Researcher: The target is a recombinase from Rothia.

Target sequence: MAKTKTELYDELVDIETSLENHPLTSGKIAEANIIIEQMKEQGATQEEINEALIGQGLPSLVEIGKSTLTQSFSLWKLSHRKSKVEAAIEKLNRKEARQR

Starting binder: MTIKELEIELIKESKEIKKKFLKEFNEDNIKEIEKKIEKLKKEDPEQIKKLKKRLIKQKKMLKKVKTLIEVMDDFVKDVLKKLKKQ

This is the structural model for those sequences.
Amino acid sequence: MAKTKTELYDELVDIETSLENHPLTSGKIAEANIIIEQMKEQGATQEEINEALIGQGLPSLVEIGKSTLTQSFSLWKLSHRKSKVEAAIEKLNRKEARQR
Amino acid sequence: MTIKELEIELIKESKEIKKKFLKEFNEDNIKEIEKKIEKLKKEDPEQIKKLKKRLIKQKKMLKKVKTLIEVMDDFVKDVLKKLKKQ
């Protein structure tokens, strides 16, 4: 039923580990994401961005877009779990503060 | 499956993805965390530290998600254009 604060923090660590290893937020897509953000800030076109990605051995914009479409549910699920665990910890912290 | 049916499914899927991501990652959630930090001030230094760590991670994730959504939207638009030309 009610989880301890220690159990909630343990769960949070597990979720963070899974998020760090998720295909959309790690590895080659994460590297590409940084380049896309930087080049958009510089006013680069999609064609220029795509050429830079391919030239660095990174996934193309098409590959990233397709991956986002197909893998977003699992990323959302992890993120949603994280939000729920964080809210539970906050609730316990507020209860403890009121009881002091 | 017809071209119209594929078009409808792509639009539906992309809209669902955007809705779910923006519900979890948005400026309002960031403002809410900032508000909680300000409310605590120096009353609970451990909780403030954890909220600041959460805030940094939320900001990083919002940036990543915005870029991923933009790239996905462009992909969907390109596929739809190619389908209409056939």

Modeller: All the structures and binding effects we discuss are computed, not measured.

Researcher: What does L68E do, in the binder's third helix?

Modeller: It brings a large predicted loss. Binder Leu68 only grazes the target's Leu24, Ile29, Asn33, Ile64 and Thr68. The glutamate candidate has no reliable placement, but a charge probably suits these mostly nonpolar surroundings poorly.

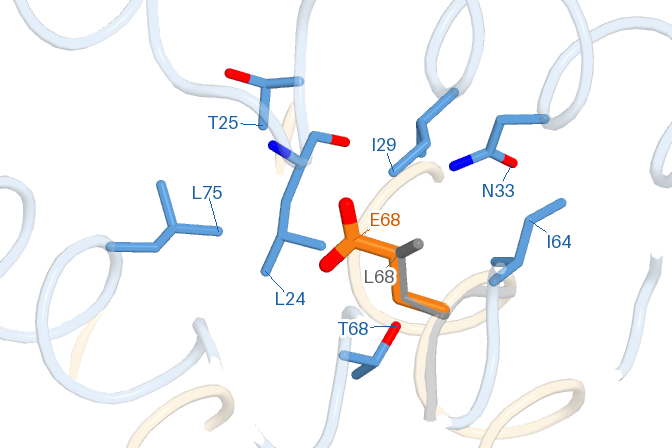
L68E overlaid on the earlier pose near target Leu24, Ile29 and Ile64, with the old side chain gray, the new one orange and target residues blue. The close-ups each come from a single predicted structure, whose polar contacts are dashed; the discussion ignores those that don't recur across predictions.

Researcher: And L68M?

Modeller: Predicted binding is again greatly reduced, and the pose is uncertain. Methionine is also hydrophobic, so charge cannot be the whole explanation. Leucine's shape may matter.

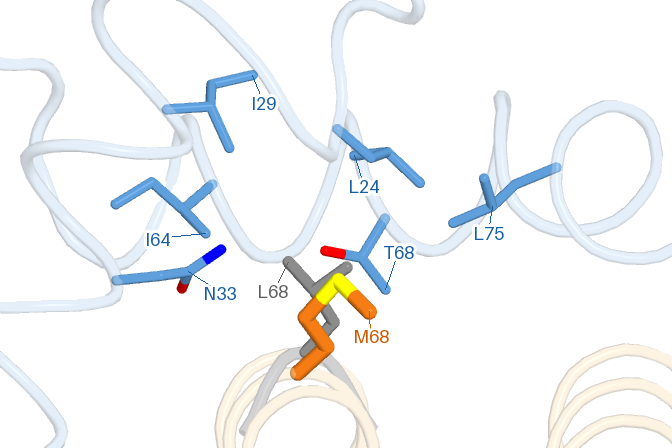
L68M near target Leu24, Ile29 and Ile64.

Researcher: What about M72N, one helical turn along?

Modeller: That is expected to hurt badly. Binder Met72 lies against the target's Thr68 and Leu69, while the shorter, polar asparagine keeps only Thr68. Binder Asp74 gains packing with target Gln46, but that apparently cannot replace the hydrophobic contact.

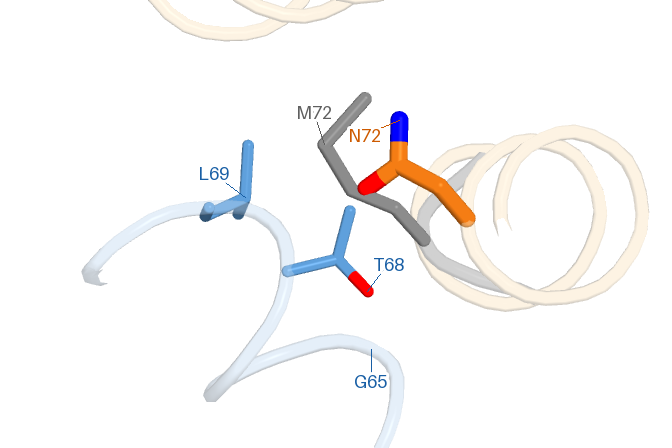
M72N beside target Thr68 and Leu69.

Researcher: How does K63E fare, in the same helix?

Modeller: It is expected to reduce affinity sharply. Binder Lys63 rests against target Glu37, so the mutation could bring negative charges together. That is tentative, because the candidate has no dependable pose.

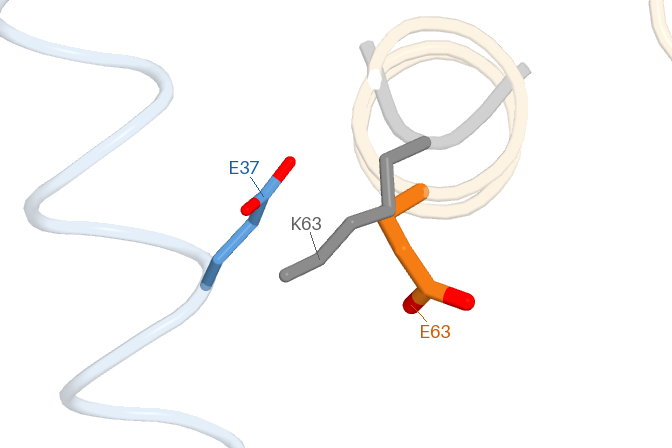
K63E overlaid on the earlier pose beside target Glu37.

Researcher: What happens with L68K?

Modeller: Another large predicted loss, with the binder's placement unresolved. Neither charge substitutes for leucine near the target's Leu24, Ile29 and Ile64. The starting binder remains the working design.

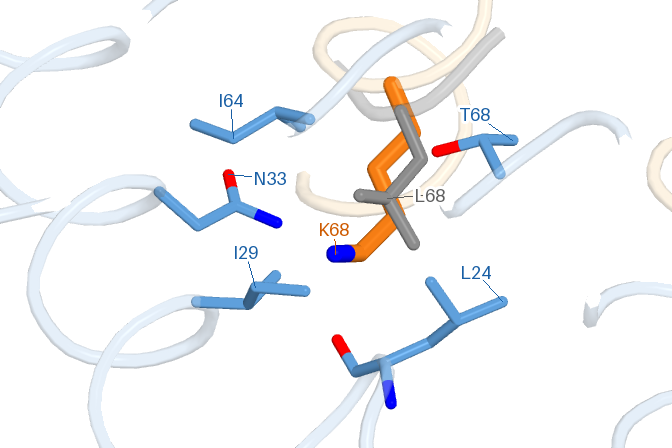
L68K overlaid on the earlier pose near target Leu24, Ile29 and Ile64.

Researcher: And M72L?

Modeller: Predicted binding is improved, and this becomes the working design. Leucine touches target Thr68 and Leu69 just as methionine does, so the contacts alone don't explain the gain. It may cover the same patch with less flexibility to give up on binding.

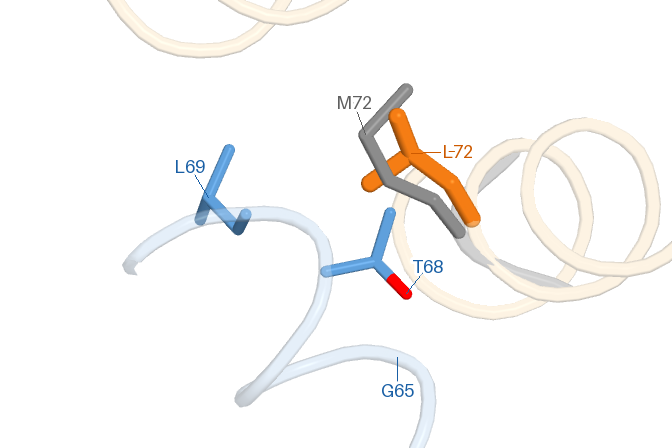
M72L beside target Thr68 and Leu69.

Researcher: What does F75E do, farther along that helix?

Modeller: It is expected to hurt severely. Binder Phe75 covers the target's Val62, Gly65 and Lys66, where glycine leaves room for a broad ring. Glutamate probably cannot supply that nonpolar cover, even with a lysine nearby, though its pose is unreliable.

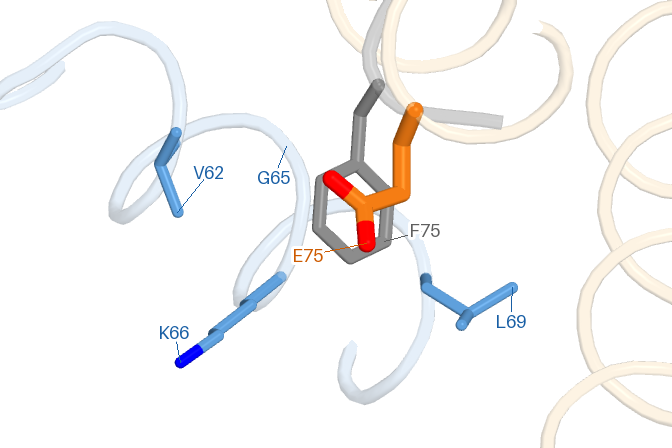
F75E overlaid on the earlier pose near target Val62, Gly65 and Lys66.

Researcher: How about K57V, earlier in the helix?

Modeller: Predicted binding is reduced. Binder Lys57 forms a salt bridge with target Glu16, whereas the short, neutral valine makes no lasting contact. The bridge from binder Arg54 to target Glu90 also goes, so weaker charge pairing is a plausible cause.

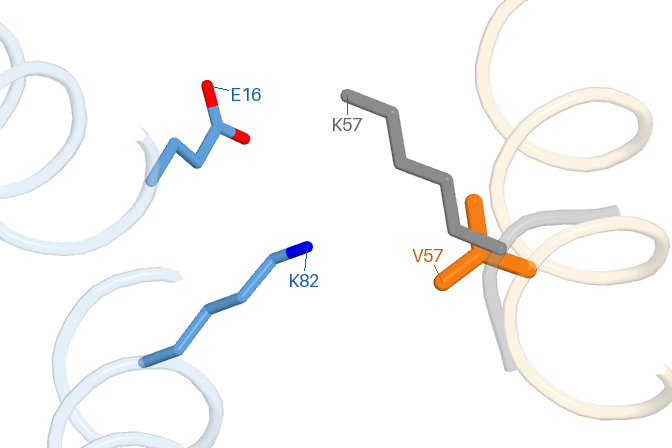
K57V near target Glu16 and Lys82.

Researcher: And D74P, also in the third helix?

Modeller: The predicted loss is large. Binder Asp74 hydrogen-bonds to target Gln46, while proline just brushes Gln46 and Val62. Binder Phe75 picks up target Leu69, but binder Val71 loses target Leu61 and binder Arg54 loses its Glu90 bridge. Proline lacks a backbone amide hydrogen and may distort the helix.

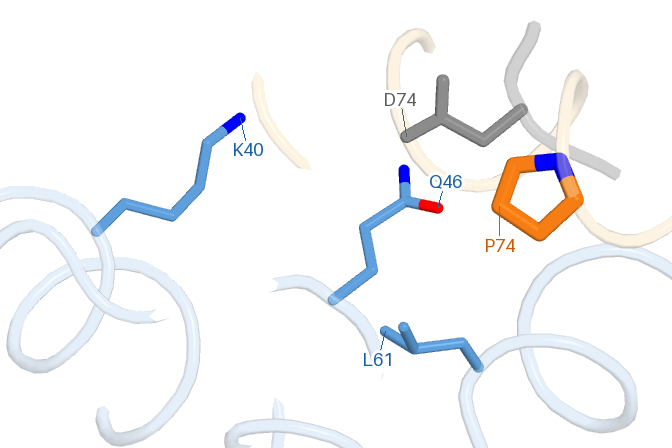
D74P near target Lys40, Gln46 and Leu61.

Researcher: What about L68V?

Modeller: Predicted binding is much reduced, with no trustworthy pose. In the working design, binder Leu68 sits against target Leu24. Valine is shorter and less suited to helices. With every replacement faring poorly, leucine seems to offer a particular fit, or to support the binder's own fold.

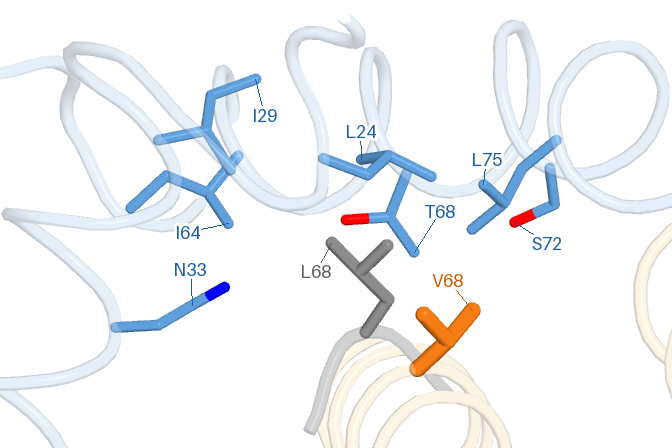
L68V near target Leu24, Ile29 and Ile64.

Researcher: What does K20Q do, in the binder's first helix?

Modeller: It is expected to reduce affinity greatly. Binder Lys20 lies against target Trp76, and glutamine keeps that contact while adding a hydrogen bond, so the contacts don't account for the loss. Perhaps lysine's positive charge or longer chain suits the aromatic ring better.

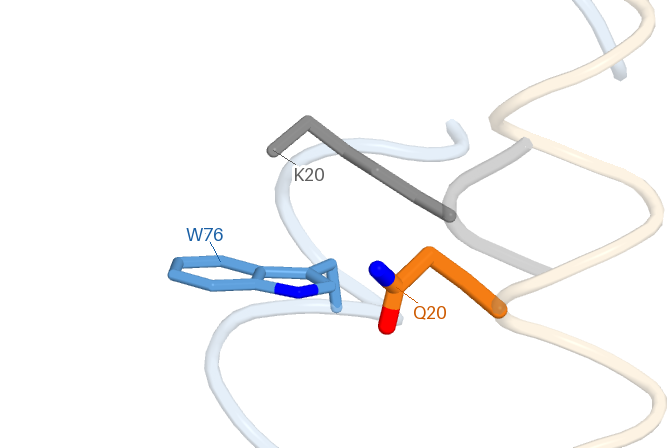
K20Q beside target Trp76.

Researcher: And F21N, next door?

Modeller: That mutation is expected to hurt. Binder Phe21 nestles against the target's Ser72, Leu75 and Trp76, which asparagine hardly reaches. Binder Arg54 also loses its packing with target Glu86 and its bridge to Glu90. The patch appears to prefer a large hydrophobic side chain.

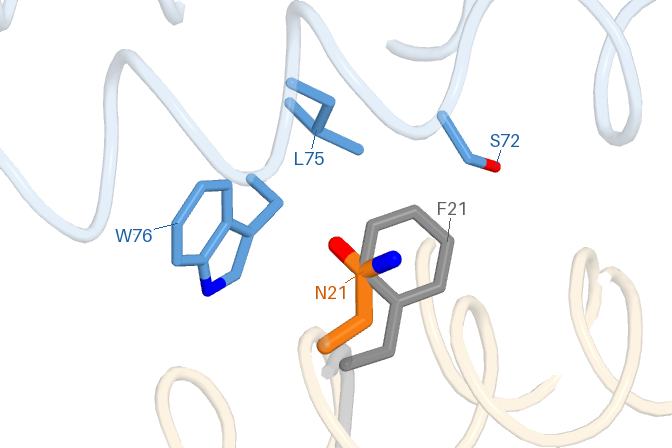
F21N beside target Ser72, Leu75 and Trp76.

Researcher: How does K50F fare, early in the third helix?

Modeller: It is expected to enhance affinity, and it joins M72L in the working design. Binder Lys50 touches and hydrogen-bonds to target Tyr9. Phenylalanine gives up the bond but spans Tyr9, Glu86, Ile89 and Glu90, and that broader packing probably helps. Nearby, binder Gln47 gains a hydrogen bond to the target's Glu90 backbone, and binder Glu46 pairs with target Lys5 while approaching the like-charged Glu96.

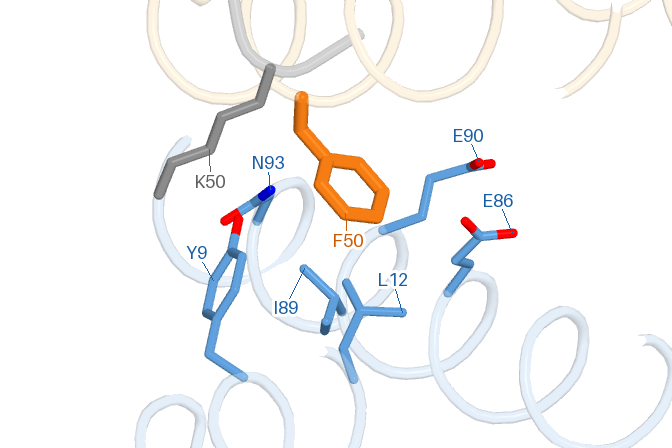
K50F among target Tyr9, Glu86, Ile89 and Glu90.

Researcher: What about R54F, one turn along?

Modeller: A large loss is predicted. Binder Arg54 forms salt bridges with target Glu86 and Glu90, and phenylalanine trades them for contact with target Leu12. Binder Glu13 also loses target Leu69, and binder Glu46 moves away from target Lys5 and Glu96. The acidic pair likely needs a positive partner.

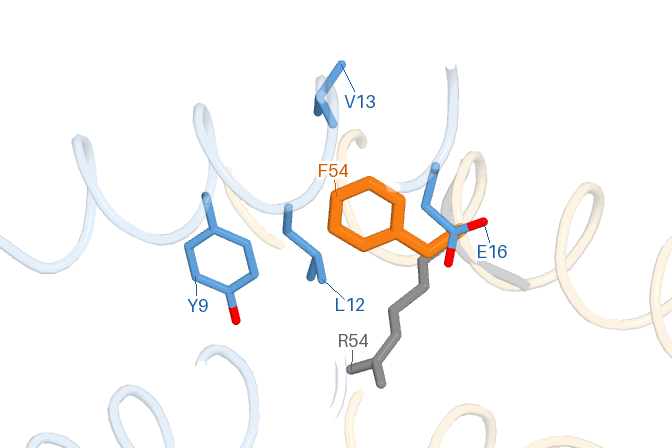
R54F near target Tyr9, Leu12 and Glu16, with the earlier binder overlaid on the new pose.

Researcher: And E24R, in the first helix?

Modeller: Predicted binding is essentially unchanged, so the mutation is not kept. Binder Glu24 hydrogen-bonds to target His80 and Ser83, and arginine bonds to Ser79 and His80 instead. Binder Lys36 loses its packing with target Glu90. Hydrogen bonding may matter more at this position than the sign of the charge.

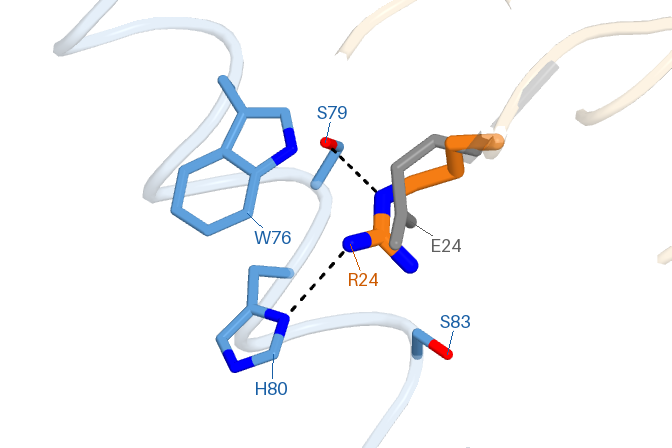
E24R near target Ser79, His80 and Ser83.

Researcher: What does V71A do, back in the third helix?

Modeller: It is predicted to be roughly neutral, and valine stays. Binder Val71 touches the target's Ile36, Leu61 and Ile64, but alanine reaches only Ile64. Binder Lys64 loses target Thr25, and binder Asp74 loses its bridge to target Lys40. New contacts may compensate, with binder Phe75 meeting target Leu69 and binder Asp78 meeting target Val62.

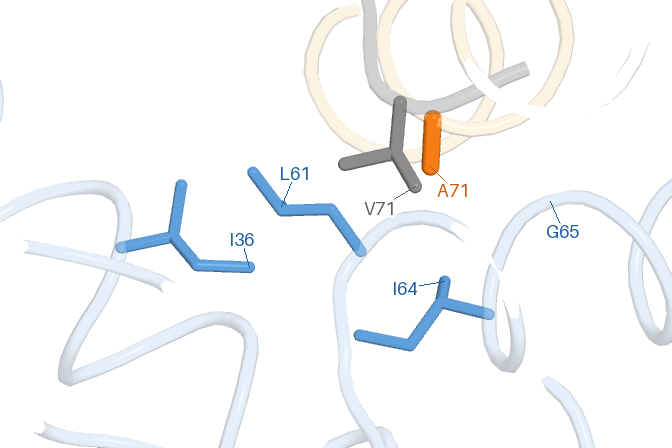
V71A near target Ile36, Leu61 and Ile64.

Researcher: How does K63E behave in the present working design?

Modeller: It is expected to hurt, though less than before. Binder Lys63 now forms a salt bridge with target Glu37, and glutamate puts a like charge there, supporting the idea of repulsion. Packing is also lost between binder Glu13 and target Leu69, and between binder Lys36 and target Glu90.

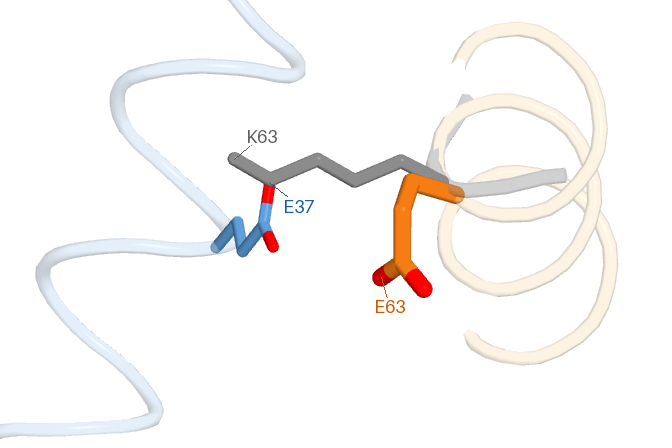
K63E beside target Glu37.

Researcher: And Q47S, near the start of the third helix?

Modeller: Predicted binding stays about level, and the working design stands. Binder Gln47 hydrogen-bonds to target Asn93 and the Glu90 backbone, while serine only skims Asn93 and Arg94. Binder Lys36 again loses its Glu90 packing. Those hydrogen bonds seem to add little, perhaps because water can replace them.

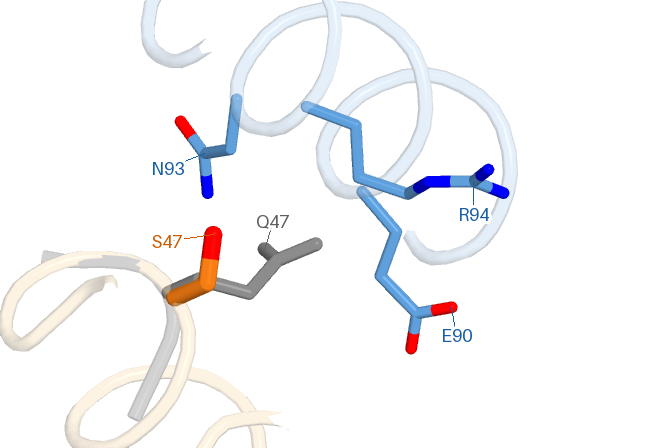
Q47S near target Glu90, Asn93 and Arg94.

Researcher: What about E46K, just before it?

Modeller: Expected affinity is about the same, so it is not carried forward. Binder Glu46 pairs with target Lys5 but sits near Glu96. Lysine removes both the salt bridge and that repulsion, while placing its own charge near Lys5. These mixed surroundings may favor neither charge strongly.

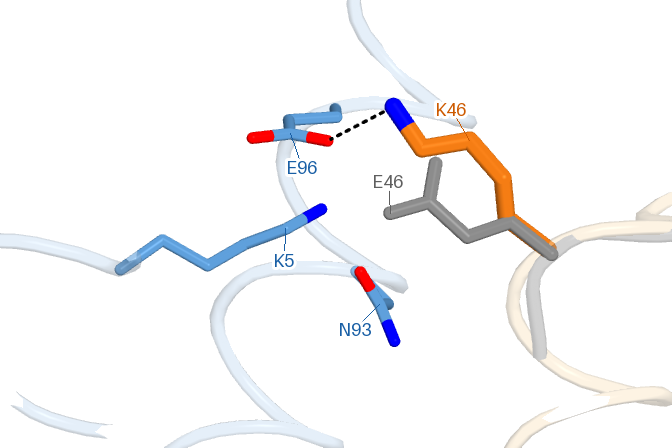
E46K near target Lys5 and Glu96.

Researcher: Which design comes out best overall?

Modeller: The one carrying K50F/M72L. Its predicted binding is greatly improved over the start, and its interface is modelled with confidence.

Final binder: MTIKELEIELIKESKEIKKKFLKEFNEDNIKEIEKKIEKLKKEDPEQIKFLKKRLIKQKKMLKKVKTLIEVLDDFVKDVLKKLKKQ

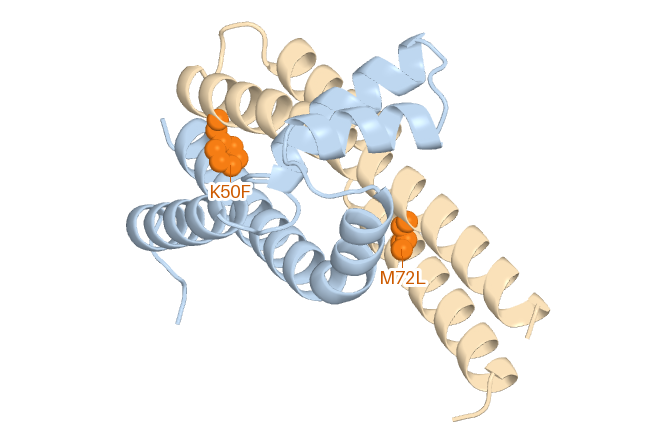
The final complex, with the target pale blue, the binder pale orange and the side chains that differ from the start as orange spheres.

Researcher: So what does this target want from a binder?

Modeller: The predictions favor hydrophobic side chains that fit particular patches. Binder Leu68 belongs by target Leu24, binder Leu72 against target Thr68 and Leu69, and binder Phe75 over target Val62 and Gly65. Binder Phe21 suits target Leu75 and Trp76, and binder Phe50 suits target Tyr9 and Ile89.

They also favor positive charges facing the target's acids: binder Arg54 at Glu86 and Glu90, Lys57 at Glu16, and Lys63 at Glu37. Binder Lys20 is preferred over glutamine beside target Trp76. Binder positions 24, 46, 47 and 71 look more forgiving, though each has only one substitution as evidence.

The predictions argue against polar or charged replacements for binder residues 21, 68, 72 and 75, proline at 74, and removing those positive charges. Hydrophobicity alone is not enough, since methionine or valine at 68 and phenylalanine at 54 all bring large predicted losses.